Side-chain replacements in a nanobody against a LAGLIDADG domain protein

The target was a homing endonuclease LAGLIDADG domain-containing protein from a Gemmatimonadota bacterium.

Target sequence: MPRRAPDRLAAAEATLRTCFAMSGYIRRRSATRLTTDGSTRYHKGDEVRLVVRTRAELARIRQLLALFGLRPGQPFRQVNRLVQPVYGREAVGWFKEAA

Starting nanobody, numbered sequentially: QVQLVESGGGLVQAGGSLRLSCAASGSISDYPIAGWYRQAPGKQRELVAAITNGGVTEYADSVKGRFTLSRDNAKNTVYLQMNSLKPEDTAVYYCNVGSFGRYWGQGTQVTVSS

Structure prediction before any mutation:
């Protein structure tokens, strides 16, 4: 069956952006780089953090990151959550963009 | 922000070919997805072709096998090669990068005559 392009890529993007909007955040490398005006400017070392509850959700998120060529770091556990770092200026910019 | 410039549209007879170009103001590798949409009169805008930074390409069923999406990183440009054109391909074609619906060009008209 031919694939329906708008449904798959758009749904994949929406899934990643929803994950970020619900519980994700940007980890700043250094507090001295932060500004009080809510700057969205990327700083080297900043990274996206996606947060999920289960390993199945984590596996899905990692598949979607690979689809878009985004660079996942080593996931880690934090209490009852799994945290997936996503590296690079492209990730910080993309997840911060309004959909 | 990004600025997009589309070019390469025009009038062509059925069976002919055109190559659309989309030049972006920033590095195209900074955008996880790039693609082309089209809108014919009286119809909704539809995806024609998309490519991700992960190397995944997707094409609308109606153009698969006839259209080829490619990129030239040195020129910071995305191309849509359209072969075996049909009258139903007549539409305004729009380039899009970044995220769906966010950064659009002004569009380029493609008209395919019988």
């Amino acid at each position: 069956m031919p694939r329906r392009a708008p449904d798959r890529l758009a749904a994949a993007e929406a899934t990643l952006r929803t994950c970020f909007a619900m519980s994700g955040y940007i980890r700043r490398r250094s507090a001295t780089r932060l500004t009080t005006d809510g700057s969205t400017r990327y700083h080297k070392g900043d990274e996206v953090r996606l947060v999920v509850r289960t390993r199945a959700e984590l596996a899905r998120i990692r598949q979607l990151l690979a689809l878009f060529g985004l660079r996942p770091g080593q996931p880690f556990r934090q209490v009852n959550r799994l945290v997936q770092p996503v590296y690079g200026r492209e990730a910080v910019g993309w997840f911060k963009e309004a959909a | 922000q990004v600025q997009l410039v589309e070019s390469g549209g025009g009038l062509v007879q059925a069976g002919g070919s055109l190559r659309l170009s989309c030049a972006a103001s920033g590095s195209i590798s900074d955008y996880p997805i790039a693609g082309w949409y089209r809108q014919a009169p009286g119809k909704q805008r539809e995806l024609v072709a998309a490519i991700t930074n992960g190397g995944v390409t997707e094409y609308a069923d109606s153009v698969k096998g006839r259209f080829t999406l490619s990129r030239d990183n040195a020129k910071n440009t995305v191309y849509l090669q359209m072969n075996s054109l049909k009258p139903e391909d007549t539409a305004v074609y729009y380039c899009n990068v970044g995220s769906f619906g966010r950064y659009w060009g002004q569009g380029t008209q493609v008209t395919v005559s019988s």

All structures and binding outcomes described here were computed, not measured.

When the replacement of arginine 102 to tyrosine was introduced into CDR3 of the starting nanobody, predicted binding weakened. Arg102 had hydrogen-bonded to the backbone of target Ala98, whereas tyrosine rested against the terminal Ala99, apparently a poor exchange.

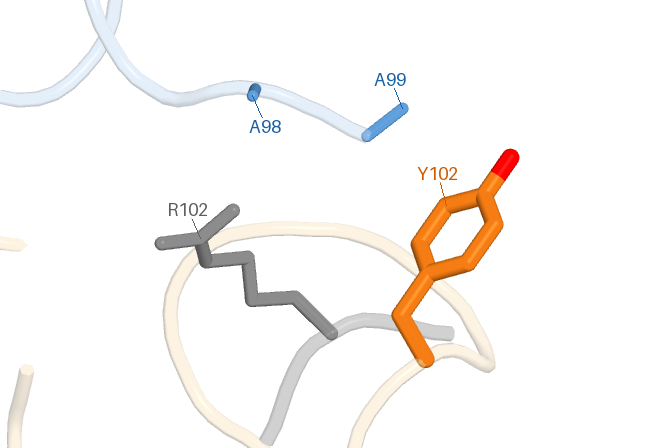
Arginine 102 to tyrosine near target Ala98 and Ala99, with the old side chain gray, the new one orange and target residues blue. Here and below, any dashes link polar atoms that lie close in one sampled model; the text counts only contacts that most of the models share.

Aspartate 30 to threonine, in CDR1, was predicted to bind more tightly and was carried forward. Asp30 had formed a salt bridge with target Arg89, while threonine made no lasting contact. The nanobody shifted, bringing its Pro32 against target Glu13 and its Tyr37 to target Arg4 and Asp7, although other contacts with target Pro6, Leu9 and Ala10 were lost. The benefit may have come from this repositioning.

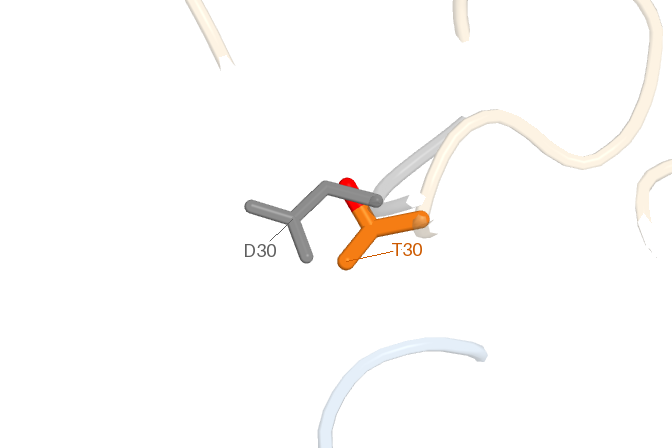
Aspartate 30 to threonine, with the old binder laid onto the new pose and no target residue close enough to draw.

With arginine 102 to tyrosine, now on the Thr30 background, predicted binding deteriorated sharply. Arg102 had been hydrogen-bonding to the backbone of target Ala99, and the candidate could not be placed reliably. Both results suggested that arginine's long, positive side chain suited the end of the target chain.

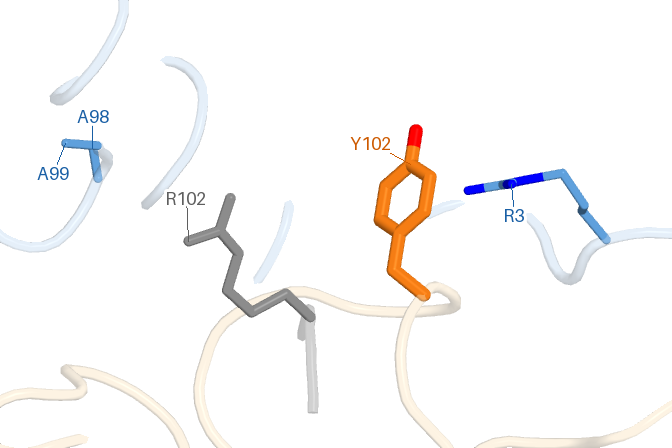
Arginine 102 to tyrosine, laid onto the earlier pose, with target Arg3, Ala98 and Ala99.

Changing serine 99 to tyrosine in CDR3 greatly weakened predicted binding. Ser99 had hydrogen-bonded to target Arg17, and the candidate had no dependable binding orientation. A rigid ring may have been hard to accommodate there.

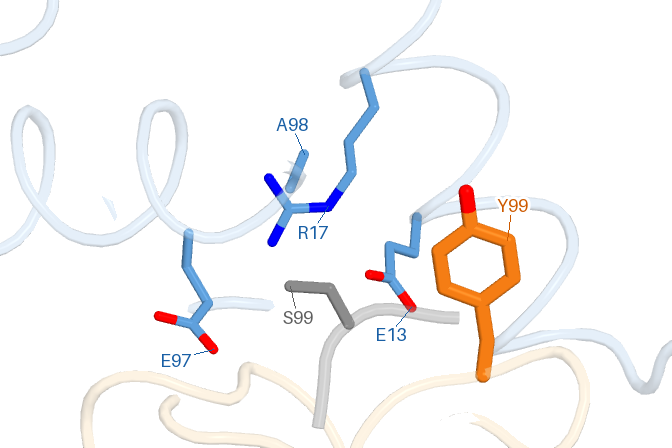
Serine 99 to tyrosine, laid onto the earlier pose, with target Glu13, Arg17, Glu97 and Ala98.

Phenylalanine 100 to aspartate, also in CDR3, was modelled as looser than the best design so far. Phe100 had lain against target Ala14 and Arg17, its backbone hydrogen-bonded to Glu13. Aspartate only grazed target Ala99, and the nanobody shifted, losing its Tyr37 contacts. A short acid probably could not replace the ring's nonpolar surface.

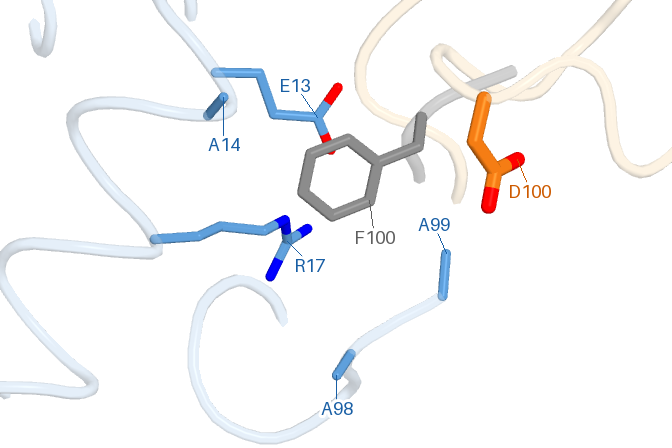
Phenylalanine 100 to aspartate, with target Glu13, Ala14, Arg17 and Ala99.

For threonine 52 to methionine, in CDR2, computed binding fell steeply. Thr52 had nestled against target Leu9 and Phe68 and hydrogen-bonded to the Leu67 backbone. Methionine is longer and lacks a hydroxyl, which may explain why no reliable complex emerged.

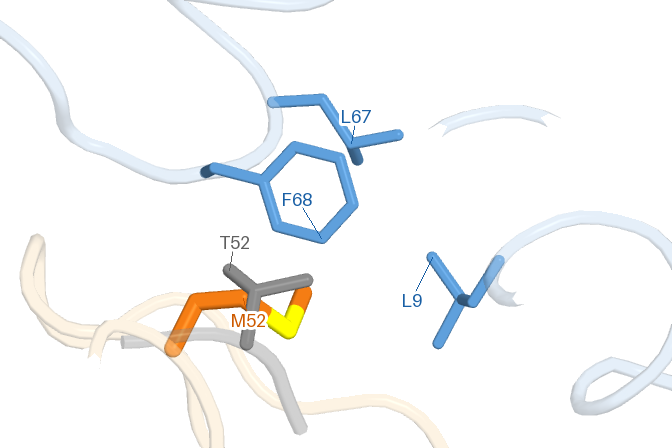
Threonine 52 to methionine, with target Leu9, Leu67 and Phe68.

When proline 32 to isoleucine was introduced into CDR1, predicted binding improved, and the candidate became the best design so far. Proline had contacted target Glu13, Phe68 and Trp94. Isoleucine kept both aromatic partners and reached Glu90 instead of Glu13, its branched hydrocarbon plausibly fitting this patch better. The nanobody shifted, gaining a hydrogen bond from its Gly98 backbone to target Trp94 and losing one to target Asp7.

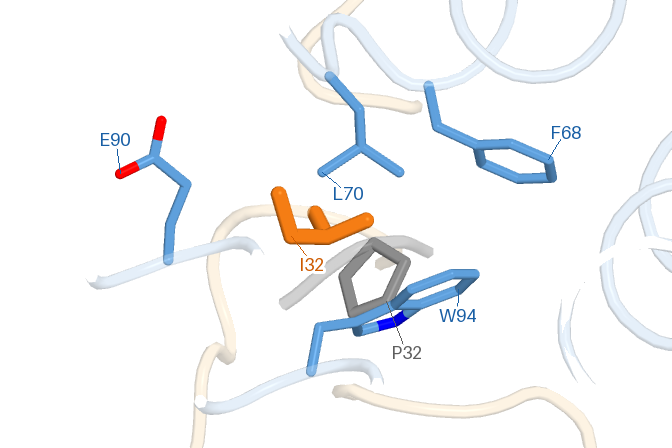
Proline 32 to isoleucine, with the old binder laid onto the new pose, beside target Phe68, Leu70, Glu90 and Trp94.

Isoleucine 32 to glycine was predicted to loosen binding. Isoleucine's packing against target Phe68, Glu90 and Trp94 dwindled to a faint touch on Trp94. The nanobody moved and lost hydrogen bonds from its Gly98 and Ser99, consistent with the patch needing nonpolar bulk.

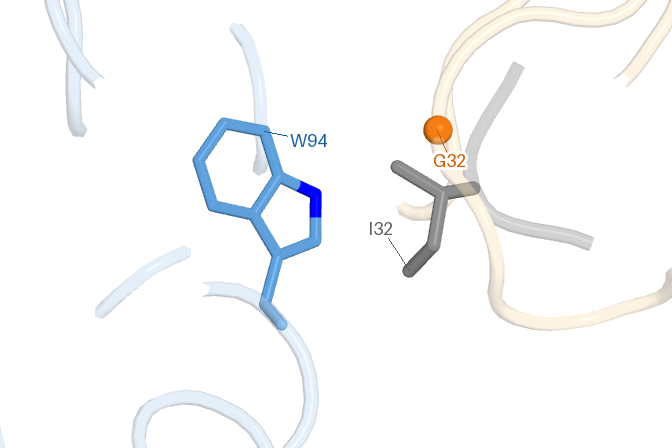
Isoleucine 32 to glycine, with the old binder laid onto the new pose, beside target Trp94.

With threonine 52 to proline, modelled binding deteriorated severely, and no trustworthy pose was found. Proline offered no hydroxyl for the target Leu67 backbone and may also have distorted CDR2 beside target Leu9 and Phe68.

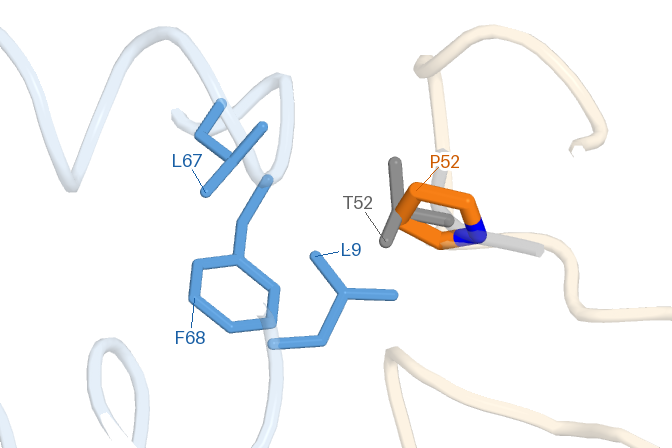
Threonine 52 to proline, with target Leu9, Leu67 and Phe68.

Introducing phenylalanine 100 to tryptophan weakened predicted binding. In the best design so far, Phe100 lay on target Leu9, Ala10 and Glu13. Tryptophan kept the backbone hydrogen bond to Glu13 but settled against target Ala14, Arg17 and Ala99. The bond between nanobody Gly98 and target Trp94 disappeared, suggesting that the larger ring disturbed CDR3.

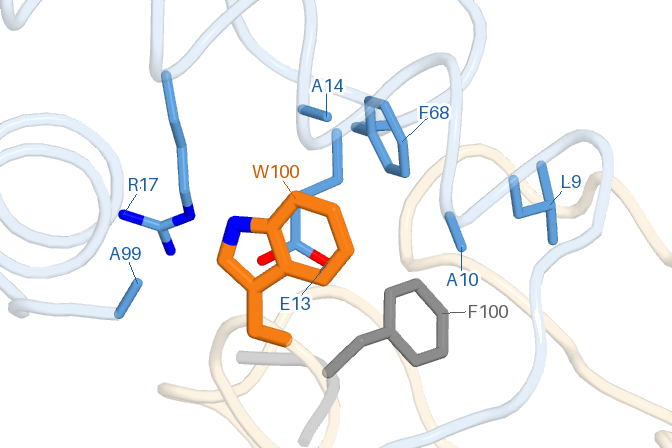
Phenylalanine 100 to tryptophan, with target Leu9, Ala10, Glu13, Ala14, Arg17 and Ala99.

Threonine 52 to isoleucine was computed to bind far more loosely, with no credible pose. Isoleucine branches like threonine but carries an ethyl group in place of the hydroxyl. Nonpolar contact with target Leu9 and Phe68 thus seemed unable to compensate for the bond to the Leu67 backbone.

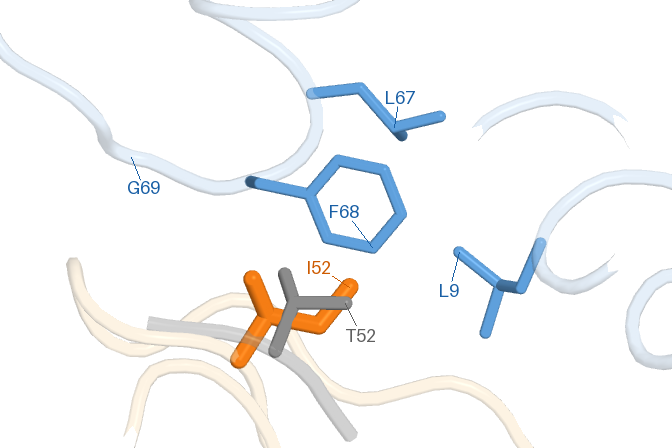
Threonine 52 to isoleucine, with target Leu9, Leu67, Phe68 and Gly69.

With serine 99 to arginine, predicted binding held steady, and serine was retained. Its hydrogen bond to target Glu13 gave way to one with the Glu97 backbone. Arginine also lay against target Arg17, where charge repulsion may have offset the added contact. Its flexibility perhaps let it fit where tyrosine had not.

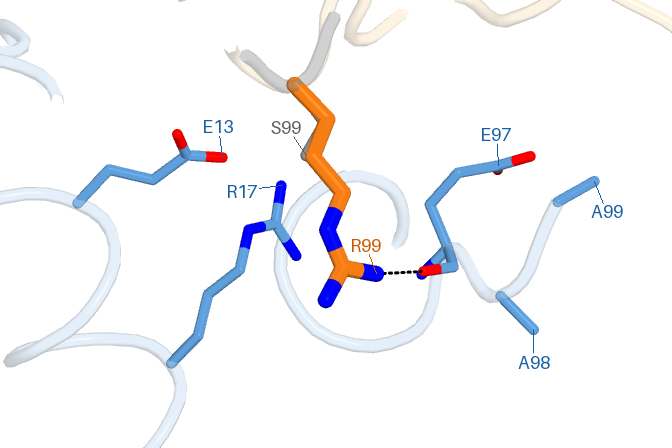
Serine 99 to arginine, with target Glu13, Arg17 and Glu97.

When glycine 54 to alanine was introduced into CDR2, predicted binding improved, and the replacement was kept. Both residues only brushed target Ala66, Leu67, Phe68 and Gly69, so their own contacts did not explain the gain. Nanobody Thr52 newly packed against target Leu67, possibly because alanine steadied the loop.

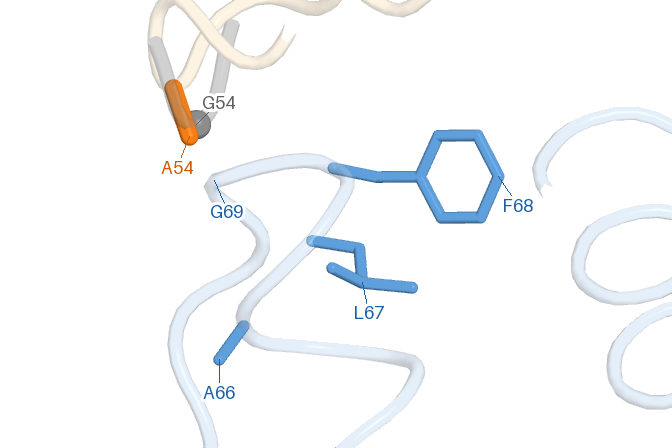
Glycine 54 to alanine, with target Ala66, Leu67, Phe68 and Gly69.

Glutamate 58 to tryptophan, in CDR2, was modelled as looser than the best design so far. Glu58 had formed a salt bridge with target Arg8 and hydrogen bonds to the backbone of Arg8 and Leu9. Tryptophan merely leaned on target Ala5 and Pro6. A carboxylate probably suited the exposed backbone amides and positive charge at the start of this helix.

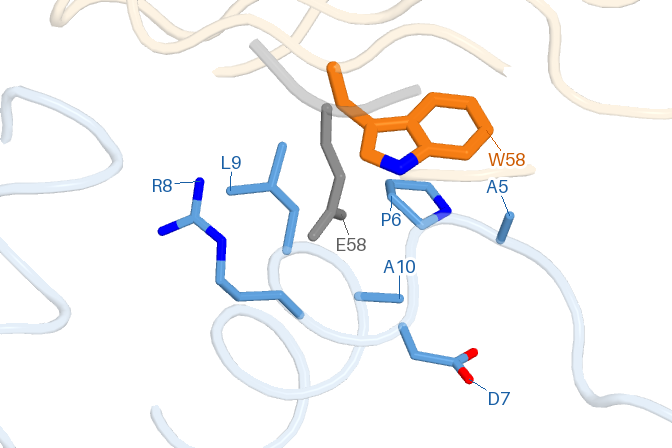
Glutamate 58 to tryptophan, with target Ala5, Pro6, Arg8 and Leu9.

For phenylalanine 100 to tryptophan on the Ala54 background, computed binding deteriorated. This time tryptophan kept phenylalanine's partners, target Leu9, Ala10 and Glu13, and hydrogen-bonded to Glu13. However, nanobody Ile33 and Gly98 both lost contact with target Trp94, again suggesting that the extra bulk cost interactions nearby.

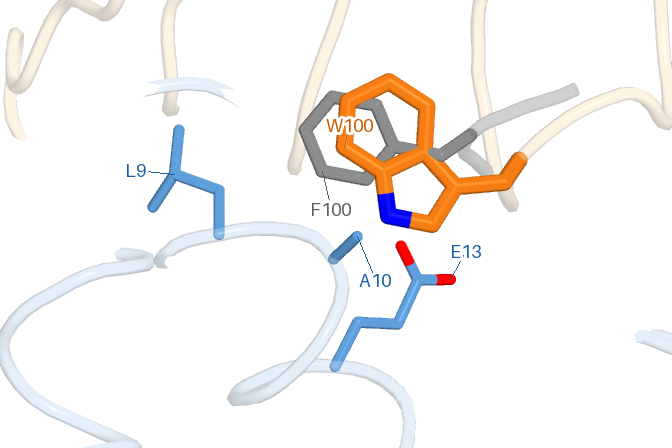
Phenylalanine 100 to tryptophan, with target Leu9, Ala10 and Glu13.

Changing threonine 52 to tyrosine greatly weakened predicted binding and left the pose unresolved. Tyrosine has a hydroxyl, but its ring probably held it too far out to reproduce threonine's close fit among target Leu9, Leu67 and Phe68.

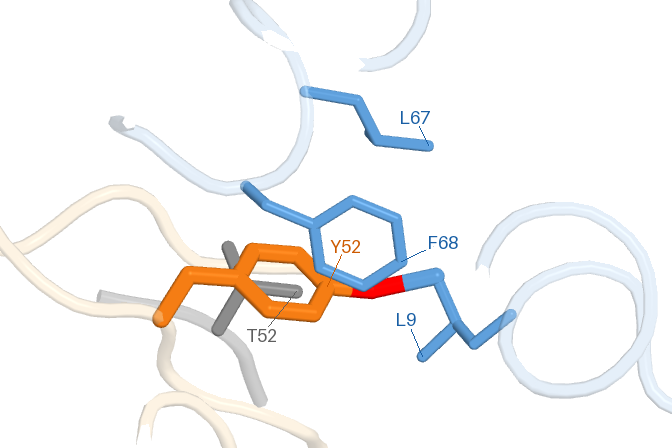
Threonine 52 to tyrosine, with target Leu9, Leu67 and Phe68.

Glycine 98 to arginine, in CDR3, was predicted to bind more loosely. Arginine formed salt bridges with target Glu13 and Glu97, but it approached the like-charged Arg17 and lost glycine's backbone hydrogen bond to Trp94. Nanobody Ile28 and Ser29 also lost contacts with target Glu90, Gly93 and Trp94. These costs apparently outweighed the new charge pairs.

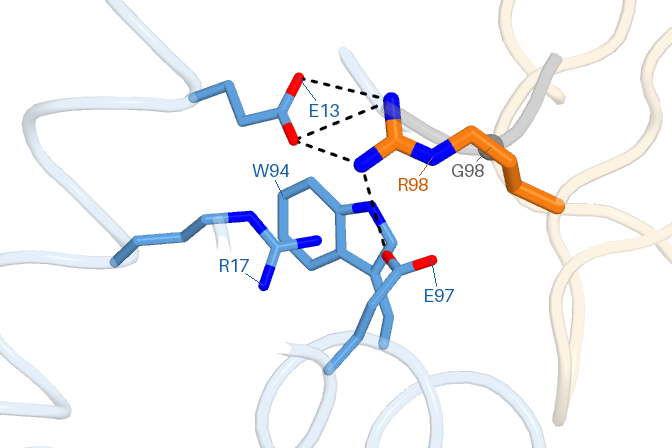
Glycine 98 to arginine, with target Glu13, Arg17, Trp94 and Glu97.

With threonine 52 to phenylalanine, modelled binding deteriorated sharply. The ring still met target Leu9 and Phe68 but lost both the packing and the hydrogen bond with Leu67. The nanobody shifted, and its Glu58 lost the bond to the target Arg8 backbone. As with the other replacements here, the loss of a compact hydrogen-bonding residue was the likely cause.

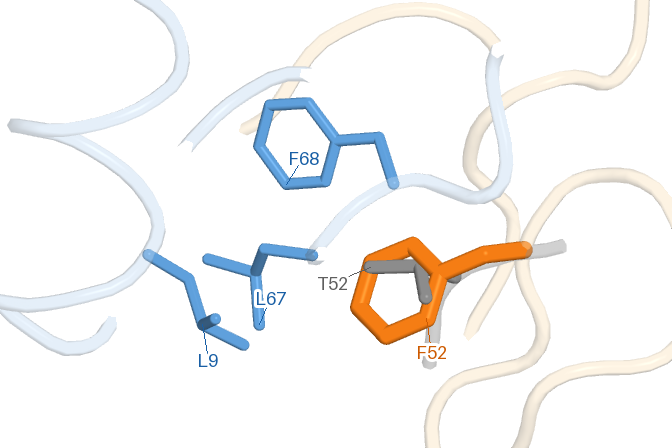
Threonine 52 to phenylalanine, with target Leu9, Leu67 and Phe68.

The best design overall carried aspartate 30 to threonine, proline 32 to isoleucine and glycine 54 to alanine. It was predicted to bind far better than the starting nanobody, with a confidently modelled interface.

Final sequence: QVQLVESGGGLVQAGGSLRLSCAASGSISTYIIAGWYRQAPGKQRELVAAITNAGVTEYADSVKGRFTLSRDNAKNTVYLQMNSLKPEDTAVYYCNVGSFGRYWGQGTQVTVSS

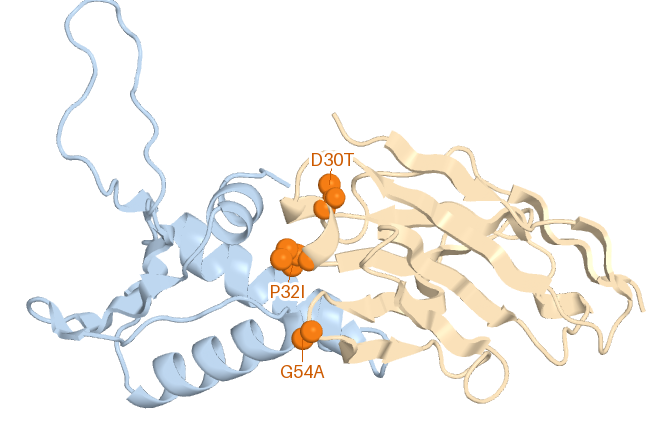
The whole final complex, with the target pale blue, the binder pale orange and side chains that differ from the start as orange spheres.

Overall, the predictions favored a binder that covered the target's nonpolar Leu9, Leu67, Phe68 and Trp94 while hydrogen-bonding to nearby backbone. On the nanobody, they favored isoleucine at 32 against the aromatic patch, threonine at 52 beside target Leu67, glutamate at 58 facing target Arg8, glycine at 98 near target Trp94 and phenylalanine at 100. Threonine at 30, alanine at 54 and arginine at 102 were also preferred, the first two probably acting indirectly, and position 99 accepted serine or arginine.

The predictions argued most strongly against all replacements tried at 52 and against tyrosine at 99 or 102. They also disfavored glycine at 32, tryptophan at 58 or 100, aspartate at 100 and arginine at 98. Salt bridges alone were a poor guide, since one candidate lost a bridge and gained predicted affinity, while another added bridges and was predicted to bind more weakly.